User: A histidine sits between two arginines on a helix of my target, a killer toxin Kp4 domain-containing protein from Blastomyces. How does a helical minibinder meet that surface?

Target: MKITTILSTAALALLSTSTSTTALGTNCRGKDECNTTGCQLSELEATIARMPTYKKFKPGQEIACCTPGTPNGNGNGNGNGRGRLCAYTQHTNSEIPVLQLRHYVRGLYRHGCRRCGSFAFDGRDVFNGELTVDYRG

Starting binder: LLEAVRELMKRGDLDEADRVMETLLPIVDYMLARGDVPHEVVMTVIRAVLMLDDFIRKERKRRGQ

Folding the sequences together gives this model.
Amino acid sequence: MKITTILSTAALALLSTSTSTTALGTNCRGKDECNTTGCQLSELEATIARMPTYKKFKPGQEIACCTPGTPNGNGNGNGNGRGRLCAYTQHTNSEIPVLQLRHYVRGLYRHGCRRCGSFAFDGRDVFNGELTVDYRG
Amino acid sequence: LLEAVRELMKRGDLDEADRVMETLLPIVDYMLARGDVPHEVVMTVIRAVLMLDDFIRKERKRRGQ
Repeated sequence: MKITTILSTAALALLSTSTSTTALGTNCRGKDECNTTGCQLSELEATIARMPTYKKFKPGQEIACCTPGTPNGNGNGNGNGRGRLCAYTQHTNSEIPVLQLRHYVRGLYRHGCRRCGSFAFDGRDVFNGELTVDYRG
Repeated sequence: LLEAVRELMKRGDLDEADRVMETLLPIVDYMLARGDVPHEVVMTVIRAVLMLDDFIRKERKRRGQ
């Protein structure tokens, strides 16, 4: 029996199993400034989608950031709420490839997050590793 | 799926690894686009792709390809 046939059949069978992820610890929490920024999670998703698929990011390294500002996207005005939304990993010692990060950021969006949030790598507990999107000054 | 990938890597079958990768890559793209695939399923397929990519690159370098 061909290994290719087995792998293809197994992948298709897995797709047929429908269940929603109930990830304990995946959340849309973040700093209050997340709600005042014009920067959105979808911007970070698009940036990560354009990155090389197998590029790796170190623990805590800023993977992608977007700069909040006026609707035209230029600089910040004067006042509170300045800063960026950045994606980075926490509670991990491993470099994480972009292919996994694409899944994680989409998972945040599908969980209901629009700006900030934390996605648990194992779908259960952020303390076993997470992708974090949060406000940074 | 991961057991099959490990067996493939043990045998050093680069041609089969290439064929499996050609099958898996569109599946990953489809799964990421849908969003209704369980997290554990997506992670399993992603892990298989990453293992195969690493194997193929190293094996080609070893063979001078």

Model: All structures and outcomes here are computed, and nothing about binding has been measured. That histidine is the target's His103, which the binder meets with Leu32 on helix 2 and His39, Val42, Met43 and Ile46 on helix 3. Each design edits the incumbent, the best binder so far, and is compared with it.

User: What happens with A33W/P38I/D53M?

Model: The modelled interface deteriorates sharply. Originally, Ala33's backbone hydrogen-bonds to target Arg110, the loop residue Pro38 rests on target Thr19, and Asp53 on helix 3 meets target Tyr54. The variant cannot be placed reliably, so the cause is unclear.

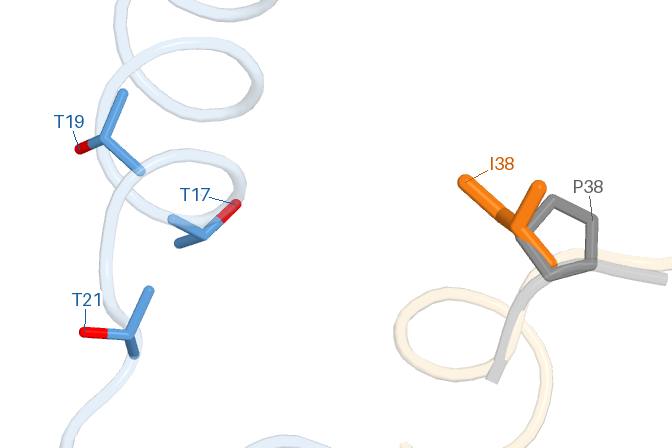
P38I near target Thr17, Thr19 and Thr21, with the old side chain gray, the new one orange and target residues blue. In every panel, a dashed line is a polar contact in that particular model; the text follows the consensus of the predictions, so the two can differ.

User: And E16Q/G35L?

Model: The modelled interface deteriorates. Glu16 on helix 2 hydrogen-bonds to target Thr4, while Gly35 in the loop grazes target Arg110. Leucine may suit that turn less than flexible glycine, but the new pose is too uncertain to tell.

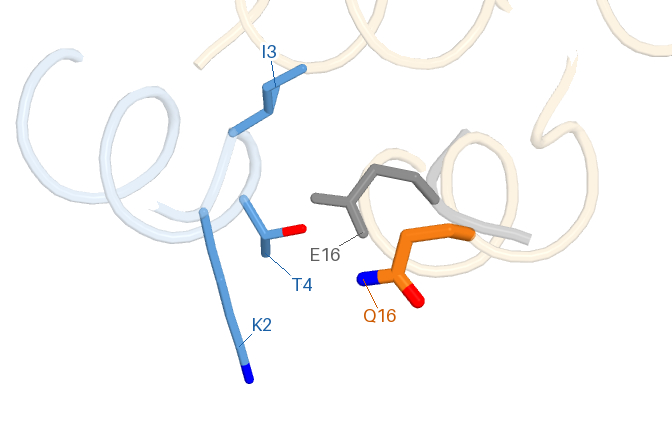
E16Q laid onto the earlier pose, beside target Lys2, Ile3 and Thr4.

User: What about R11Y/T23F/A33K?

Model: Here the modelled interface deteriorates, leaving no dependable pose. Arg11 on helix 1 and Thr23 on helix 2 only brush target Ile3 and Ser8. Lysine at 33 would bring positive charge toward the target's arginines, one possible cost.

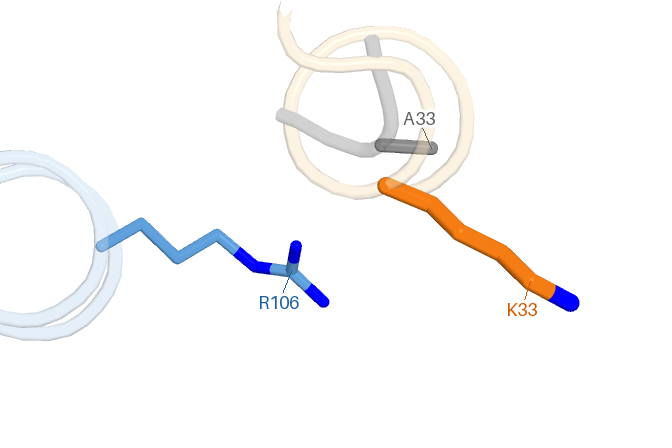
A33K beside target Arg106.

User: How does L25F/L32H fare?

Model: The modelled interface deteriorates greatly, and the pose becomes doubtful. On helix 2, Leu25 skims target Tyr54, while Leu32 lies against target His103. Polar histidine may replace that hydrophobic contact poorly, though the phenylalanine could also be responsible.

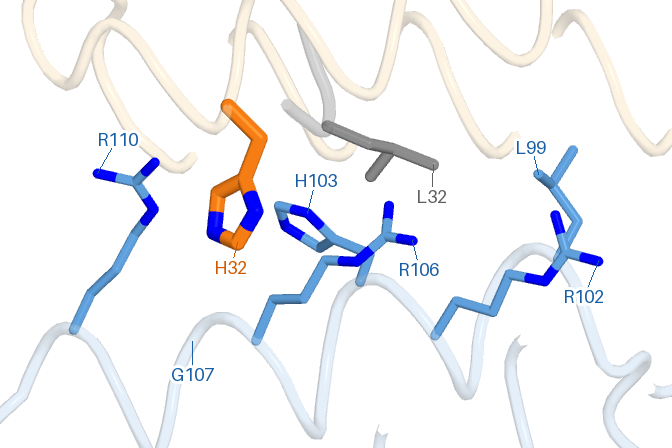
L32H among target Leu99, Arg102, His103, Arg106 and Arg110.

User: What does L8A/R11K/L32I do?

Model: The modelled interface improves greatly, making this the incumbent. The pose shifts: Ile32 keeps target His103, adds side-chain contact with Arg106, and moves its backbone hydrogen bond from Arg106 to Arg110. Binder Val28 gains target Leu99, while positions 8, 11 and 16 let go of target Ile3. Isoleucine's branched shape may fit better, but the helix 1 edits could share the credit.

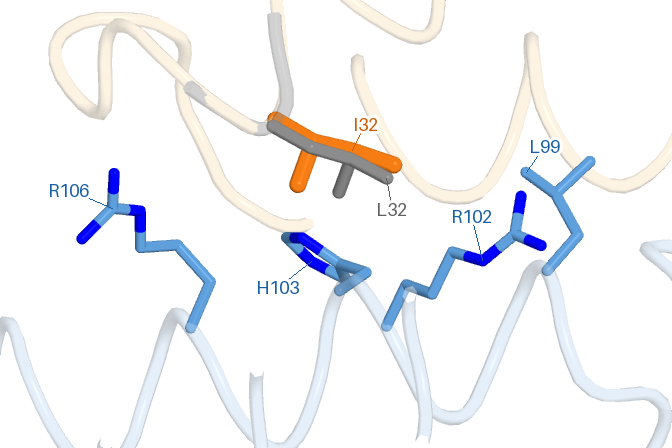
L32I with target Leu99, Arg102, His103 and Arg106, the old binder laid onto the new pose.

User: How about M43W/V49I?

Model: The modelled interface deteriorates steeply. On helix 3, Met43 nestles among target Gln100, His103 and Tyr104, and Val49 touches target Tyr54 and Leu99. Larger replacements may crowd these spots, though no trustworthy pose emerges to show it.

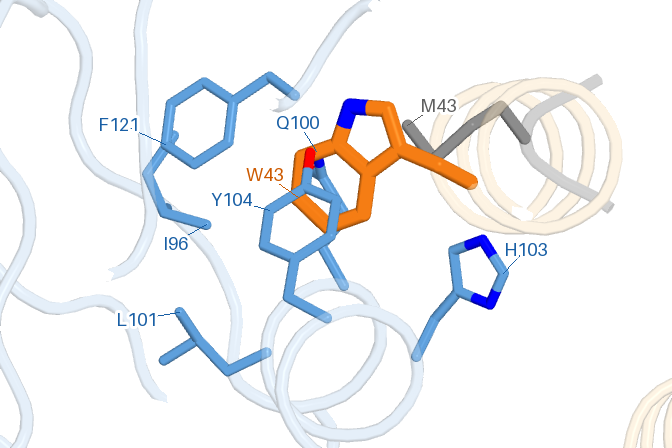
M43W laid onto the earlier pose, near target Gln100, His103, Tyr104 and Phe121.

User: And L50Y/D53T?

Model: With these, the modelled interface deteriorates heavily. Leu50 on helix 3 fits among target Tyr54, Pro97, Leu99 and Gln100. Tyrosine hydrogen-bonds to the target backbone but gives up Tyr54 and Gln100, and binder positions 49 and 53 also lose their contacts. New salt bridges from binder Asp29 to target Arg102 and Arg106 apparently cannot compensate.

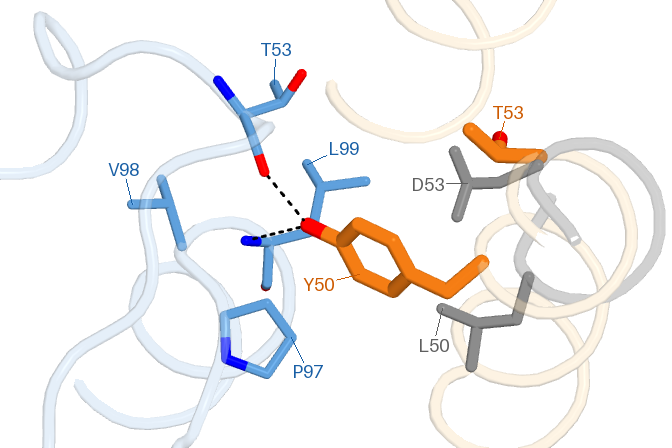
L50Y/D53T with target Thr53, Pro97 and Leu99, the old binder laid onto the new pose.

User: What comes of V41Y/I46W?

Model: The modelled interface deteriorates severely, with no credible placement. Both sit on helix 3, where Val41 has no lasting contact but Ile46 lies against target Leu99, Gln100 and His103. Tryptophan is plausibly too bulky there.

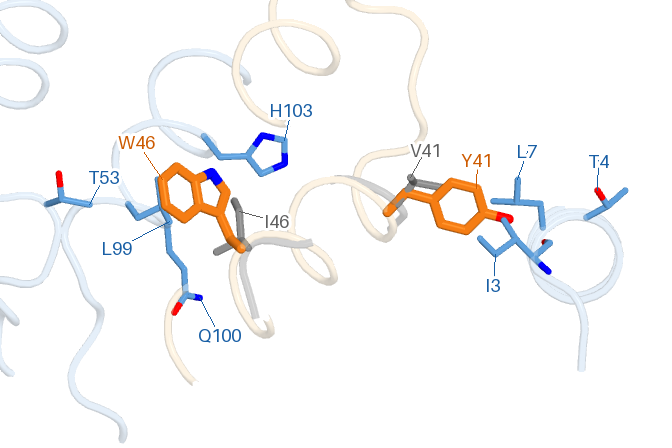
V41Y/I46W laid onto the earlier pose, with target residues including Leu7, Leu99, Gln100 and His103.

User: What about A33D/H39Q?

Model: The modelled interface deteriorates by a wide margin. Binder His39 hydrogen-bonds to target His103 and the Phe121 backbone, and rests against Phe119; glutamine merely grazes them. Asp33 forms a salt bridge with target Arg106 but approaches the similarly charged target Glu45. Either edit could be costly.

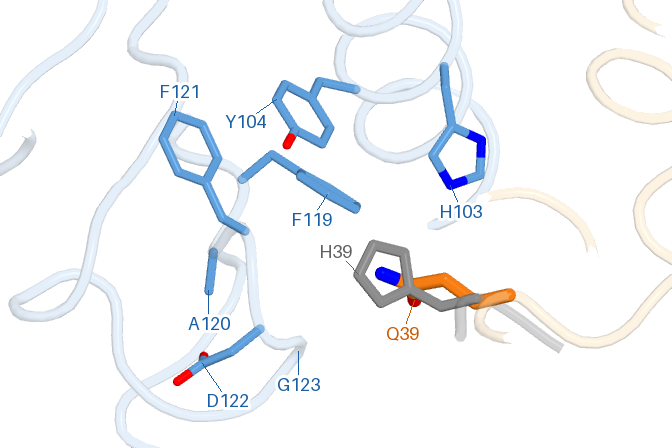
H39Q near target His103, Phe119, Phe121 and Gly123.

User: And M43H/D53L?

Model: The modelled interface deteriorates sharply, and the pose is unreliable. Histidine is shorter and more polar than Met43, so it may fit poorly beside target His103 and Tyr104. Leucine also replaces Asp53 beside target Tyr54, which confounds that reading.

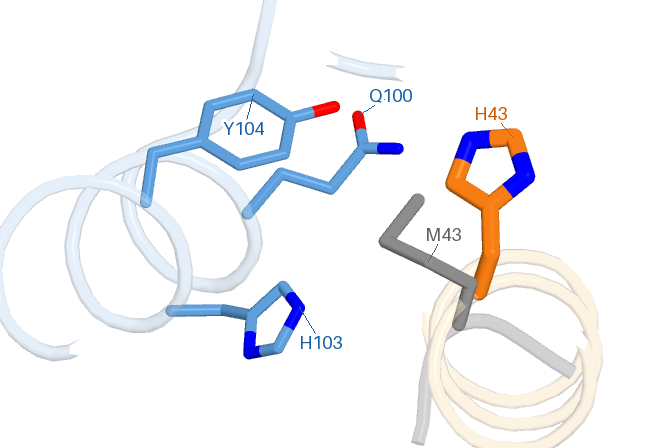
M43H beside target Gln100, His103 and Tyr104.

User: How does A33V/M43F fare?

Model: Again the modelled interface deteriorates greatly, without a convincing pose. A rigid ring may not follow methionine's path between target Gln100, His103 and Tyr104. Valine, which favors helices less than alanine, could also disturb position 33's backbone bond to target Arg110.

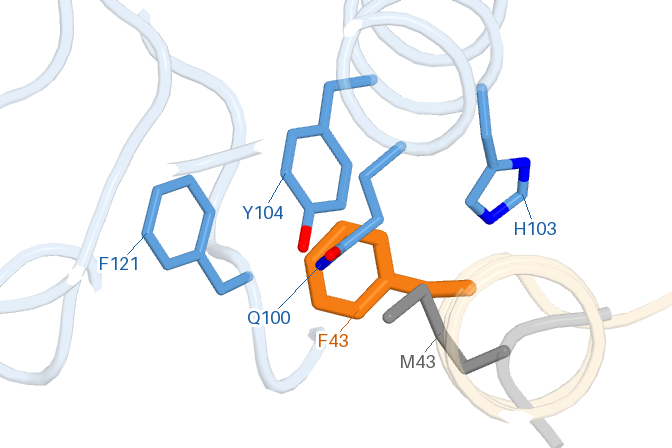
M43F laid onto the earlier pose, near target Gln100, His103, Tyr104 and Phe121.

User: What does M21K/A33Y do?

Model: The modelled interface improves, and both edits enter the incumbent. Tyr33, near the end of helix 2, keeps the backbone bond to target Arg110, adds one to Arg106, and leans against that arginine, as aromatic rings often do. Binder Ile32 also reaches target Arg102. Position 21 only brushes target Tyr54 either way, so tyrosine is the likelier contributor.

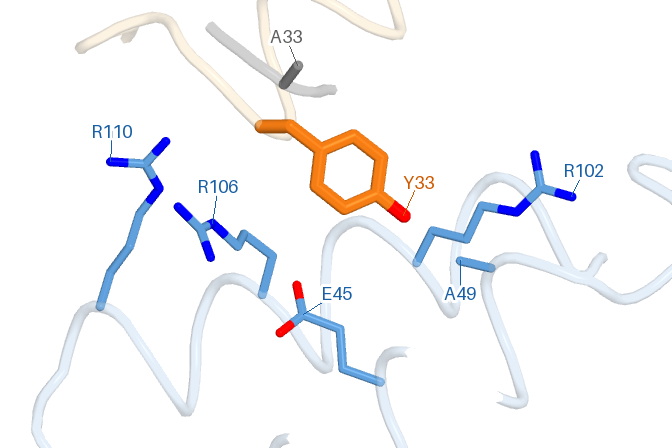
A33Y with target Glu45, Arg102, Arg106 and Arg110.

User: And I32L/Y33A?

Model: The modelled interface deteriorates. With these starting residues restored, the pose shifts. Leu32 retains target Arg102 and His103 but loses Arg106 and the bond to Arg110, while Ala33 scarcely reaches Arg106. This supports the isoleucine and tyrosine as a pair without separating them.

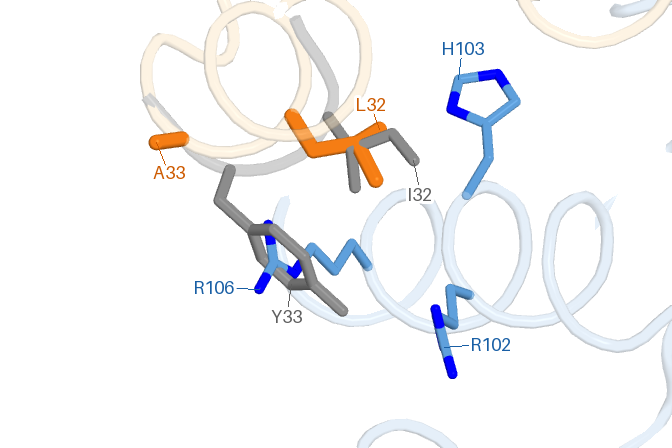
I32L/Y33A with target Arg102, His103 and Arg106, the old binder laid onto the new pose.

User: What about M43L/D53I?

Model: The modelled interface deteriorates substantially. Leu43 keeps target His103 and Tyr104 but misses Gln100, while Ile53 still meets target Tyr54. Backbone bonds from binder Tyr33 and Gly35 to target Arg106 and Arg110 also vanish. Methionine's reach may matter, although it is never replaced alone.

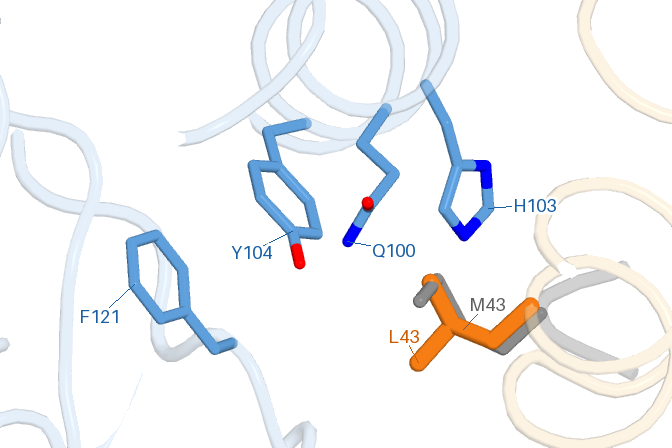
M43L among target Gln100, His103, Tyr104 and Phe121.

User: How about L1E/V28I/L50K?

Model: For this design the modelled interface deteriorates. Position 1 stays free of the target, and Ile28 keeps valine's contact with target Leu99. Lys50 retains target Pro97 and hydrogen-bonds to Gln100, but abandons Tyr54 and Leu99. That lost hydrophobic packing probably outweighs a new salt bridge from binder Asp54 to target Lys56.

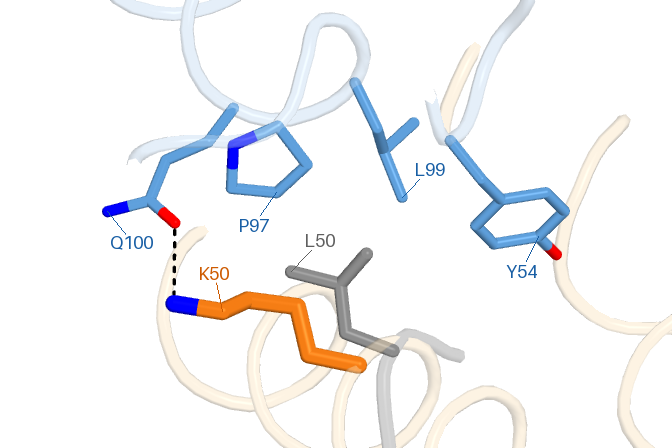
L50K among target Tyr54, Pro97, Leu99 and Gln100.

User: And L1F/L50F?

Model: The modelled interface deteriorates steeply. Phe1 makes no stable contact. Phe50 keeps target Tyr54, Pro97 and Leu99 but loses Gln100, and binder Ile32 and Tyr33 lose some hold on the target's arginines. Together with the tyrosine and lysine variants, this suggests position 50 needs leucine's shape as well as its hydrophobicity.

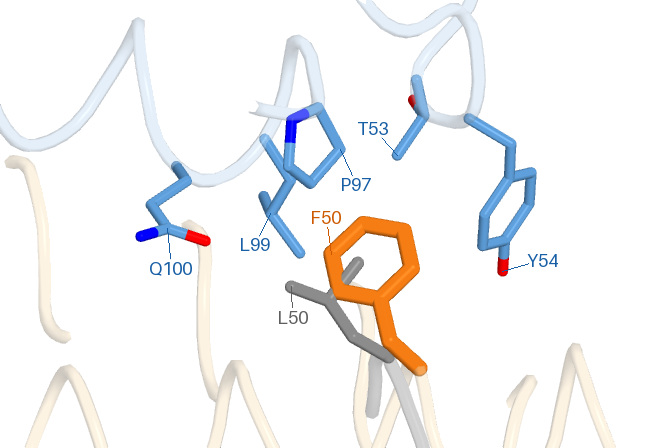
L50F with target Tyr54, Pro97, Leu99 and Gln100.

User: What happens with R34T/V42T?

Model: The modelled interface improves, and this becomes the incumbent. Thr34 at the end of helix 2 skims target Arg110 as arginine did, and Thr42 touches target His103 as valine did. Binder Ile32 loses target Arg102, and Gly35 its bond to Arg110, so contacts do not explain the gain. Removing positive charge near the target's arginines might help.

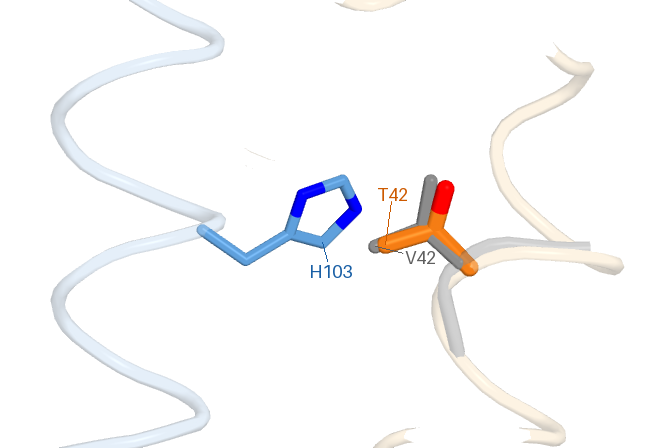
V42T beside target His103.

User: What about V28F/Y33T/T34M?

Model: The modelled interface deteriorates heavily. Phe28 adds target His103 to its Leu99 contact, but binder Ile46 loses Leu99, perhaps crowded out. Thr33 gives up tyrosine's packing and backbone bond with target Arg106, and Met34 has no lasting contact.

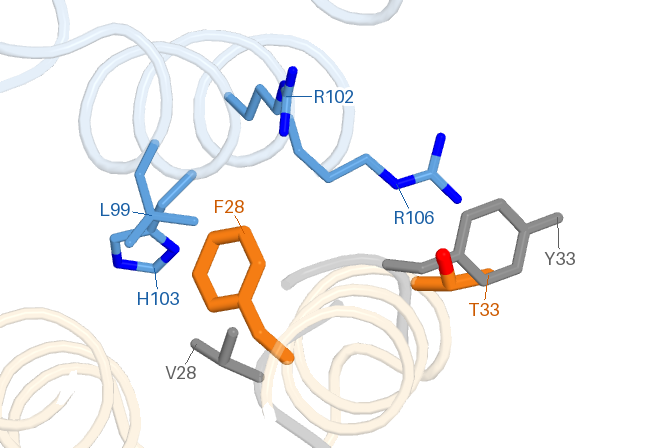
V28F/Y33T with target Leu99, Arg102, His103 and Arg106.

User: And E22K/E40Q/T44G?

Model: The modelled interface is essentially unchanged, so the incumbent stays. Positions 22 on helix 2 and 44 on helix 3 have no persistent contact before or after, and either residue at 40 just grazes target Asp122.

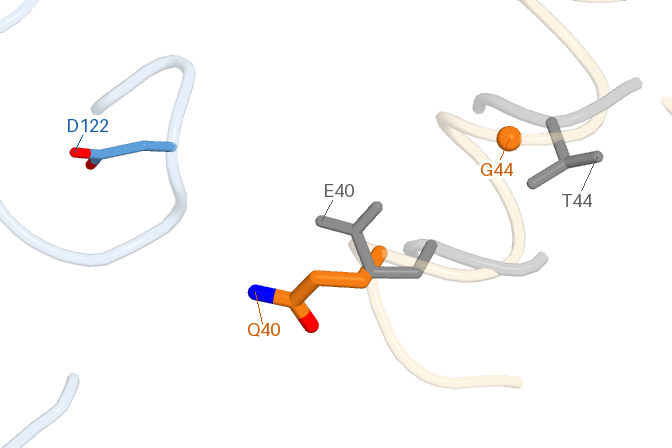
E40Q/T44G near target Asp122.

User: Which design is best overall, and what does this target want?

Model: The best carries L8A/R11K/M21K/L32I/Y33Y's predecessor edit A33Y, together with R34T/V42T. Its modelled interface is confidently placed and improves greatly on the start.

Final binder: LLEAVREAMKKGDLDEADRVKETLLPIVDYMIYTGDVPHEVTMTVIRAVLMLDDFIRKERKRRGQ

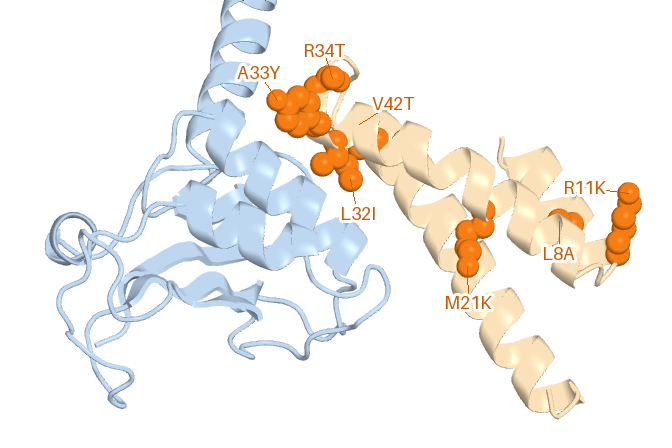
The final complex, with the target pale blue, the binder pale orange and side chains that differ from the start as orange spheres.

The predictions favor a binder that surrounds target His103 with Ile32, a hydrogen-bonding His39, a small Thr42, a flexible Met43 and a branched Ile46. They favor aromatic Tyr33 against target Arg106, with nearby backbone bonds to Arg106 and Arg110. Target Leu99 and Tyr54 suit modest aliphatic side chains, supplied by Val28, Val49 and Leu50, with Asp53 also meeting Tyr54.

Since edits always come in groups, individual preferences remain inferences. The predictions argue against rings at binder positions 28, 43, 46 and 50, charge at 33 or 50, and trading close packing for salt bridges, while positions 22, 40 and 44 appear tolerant.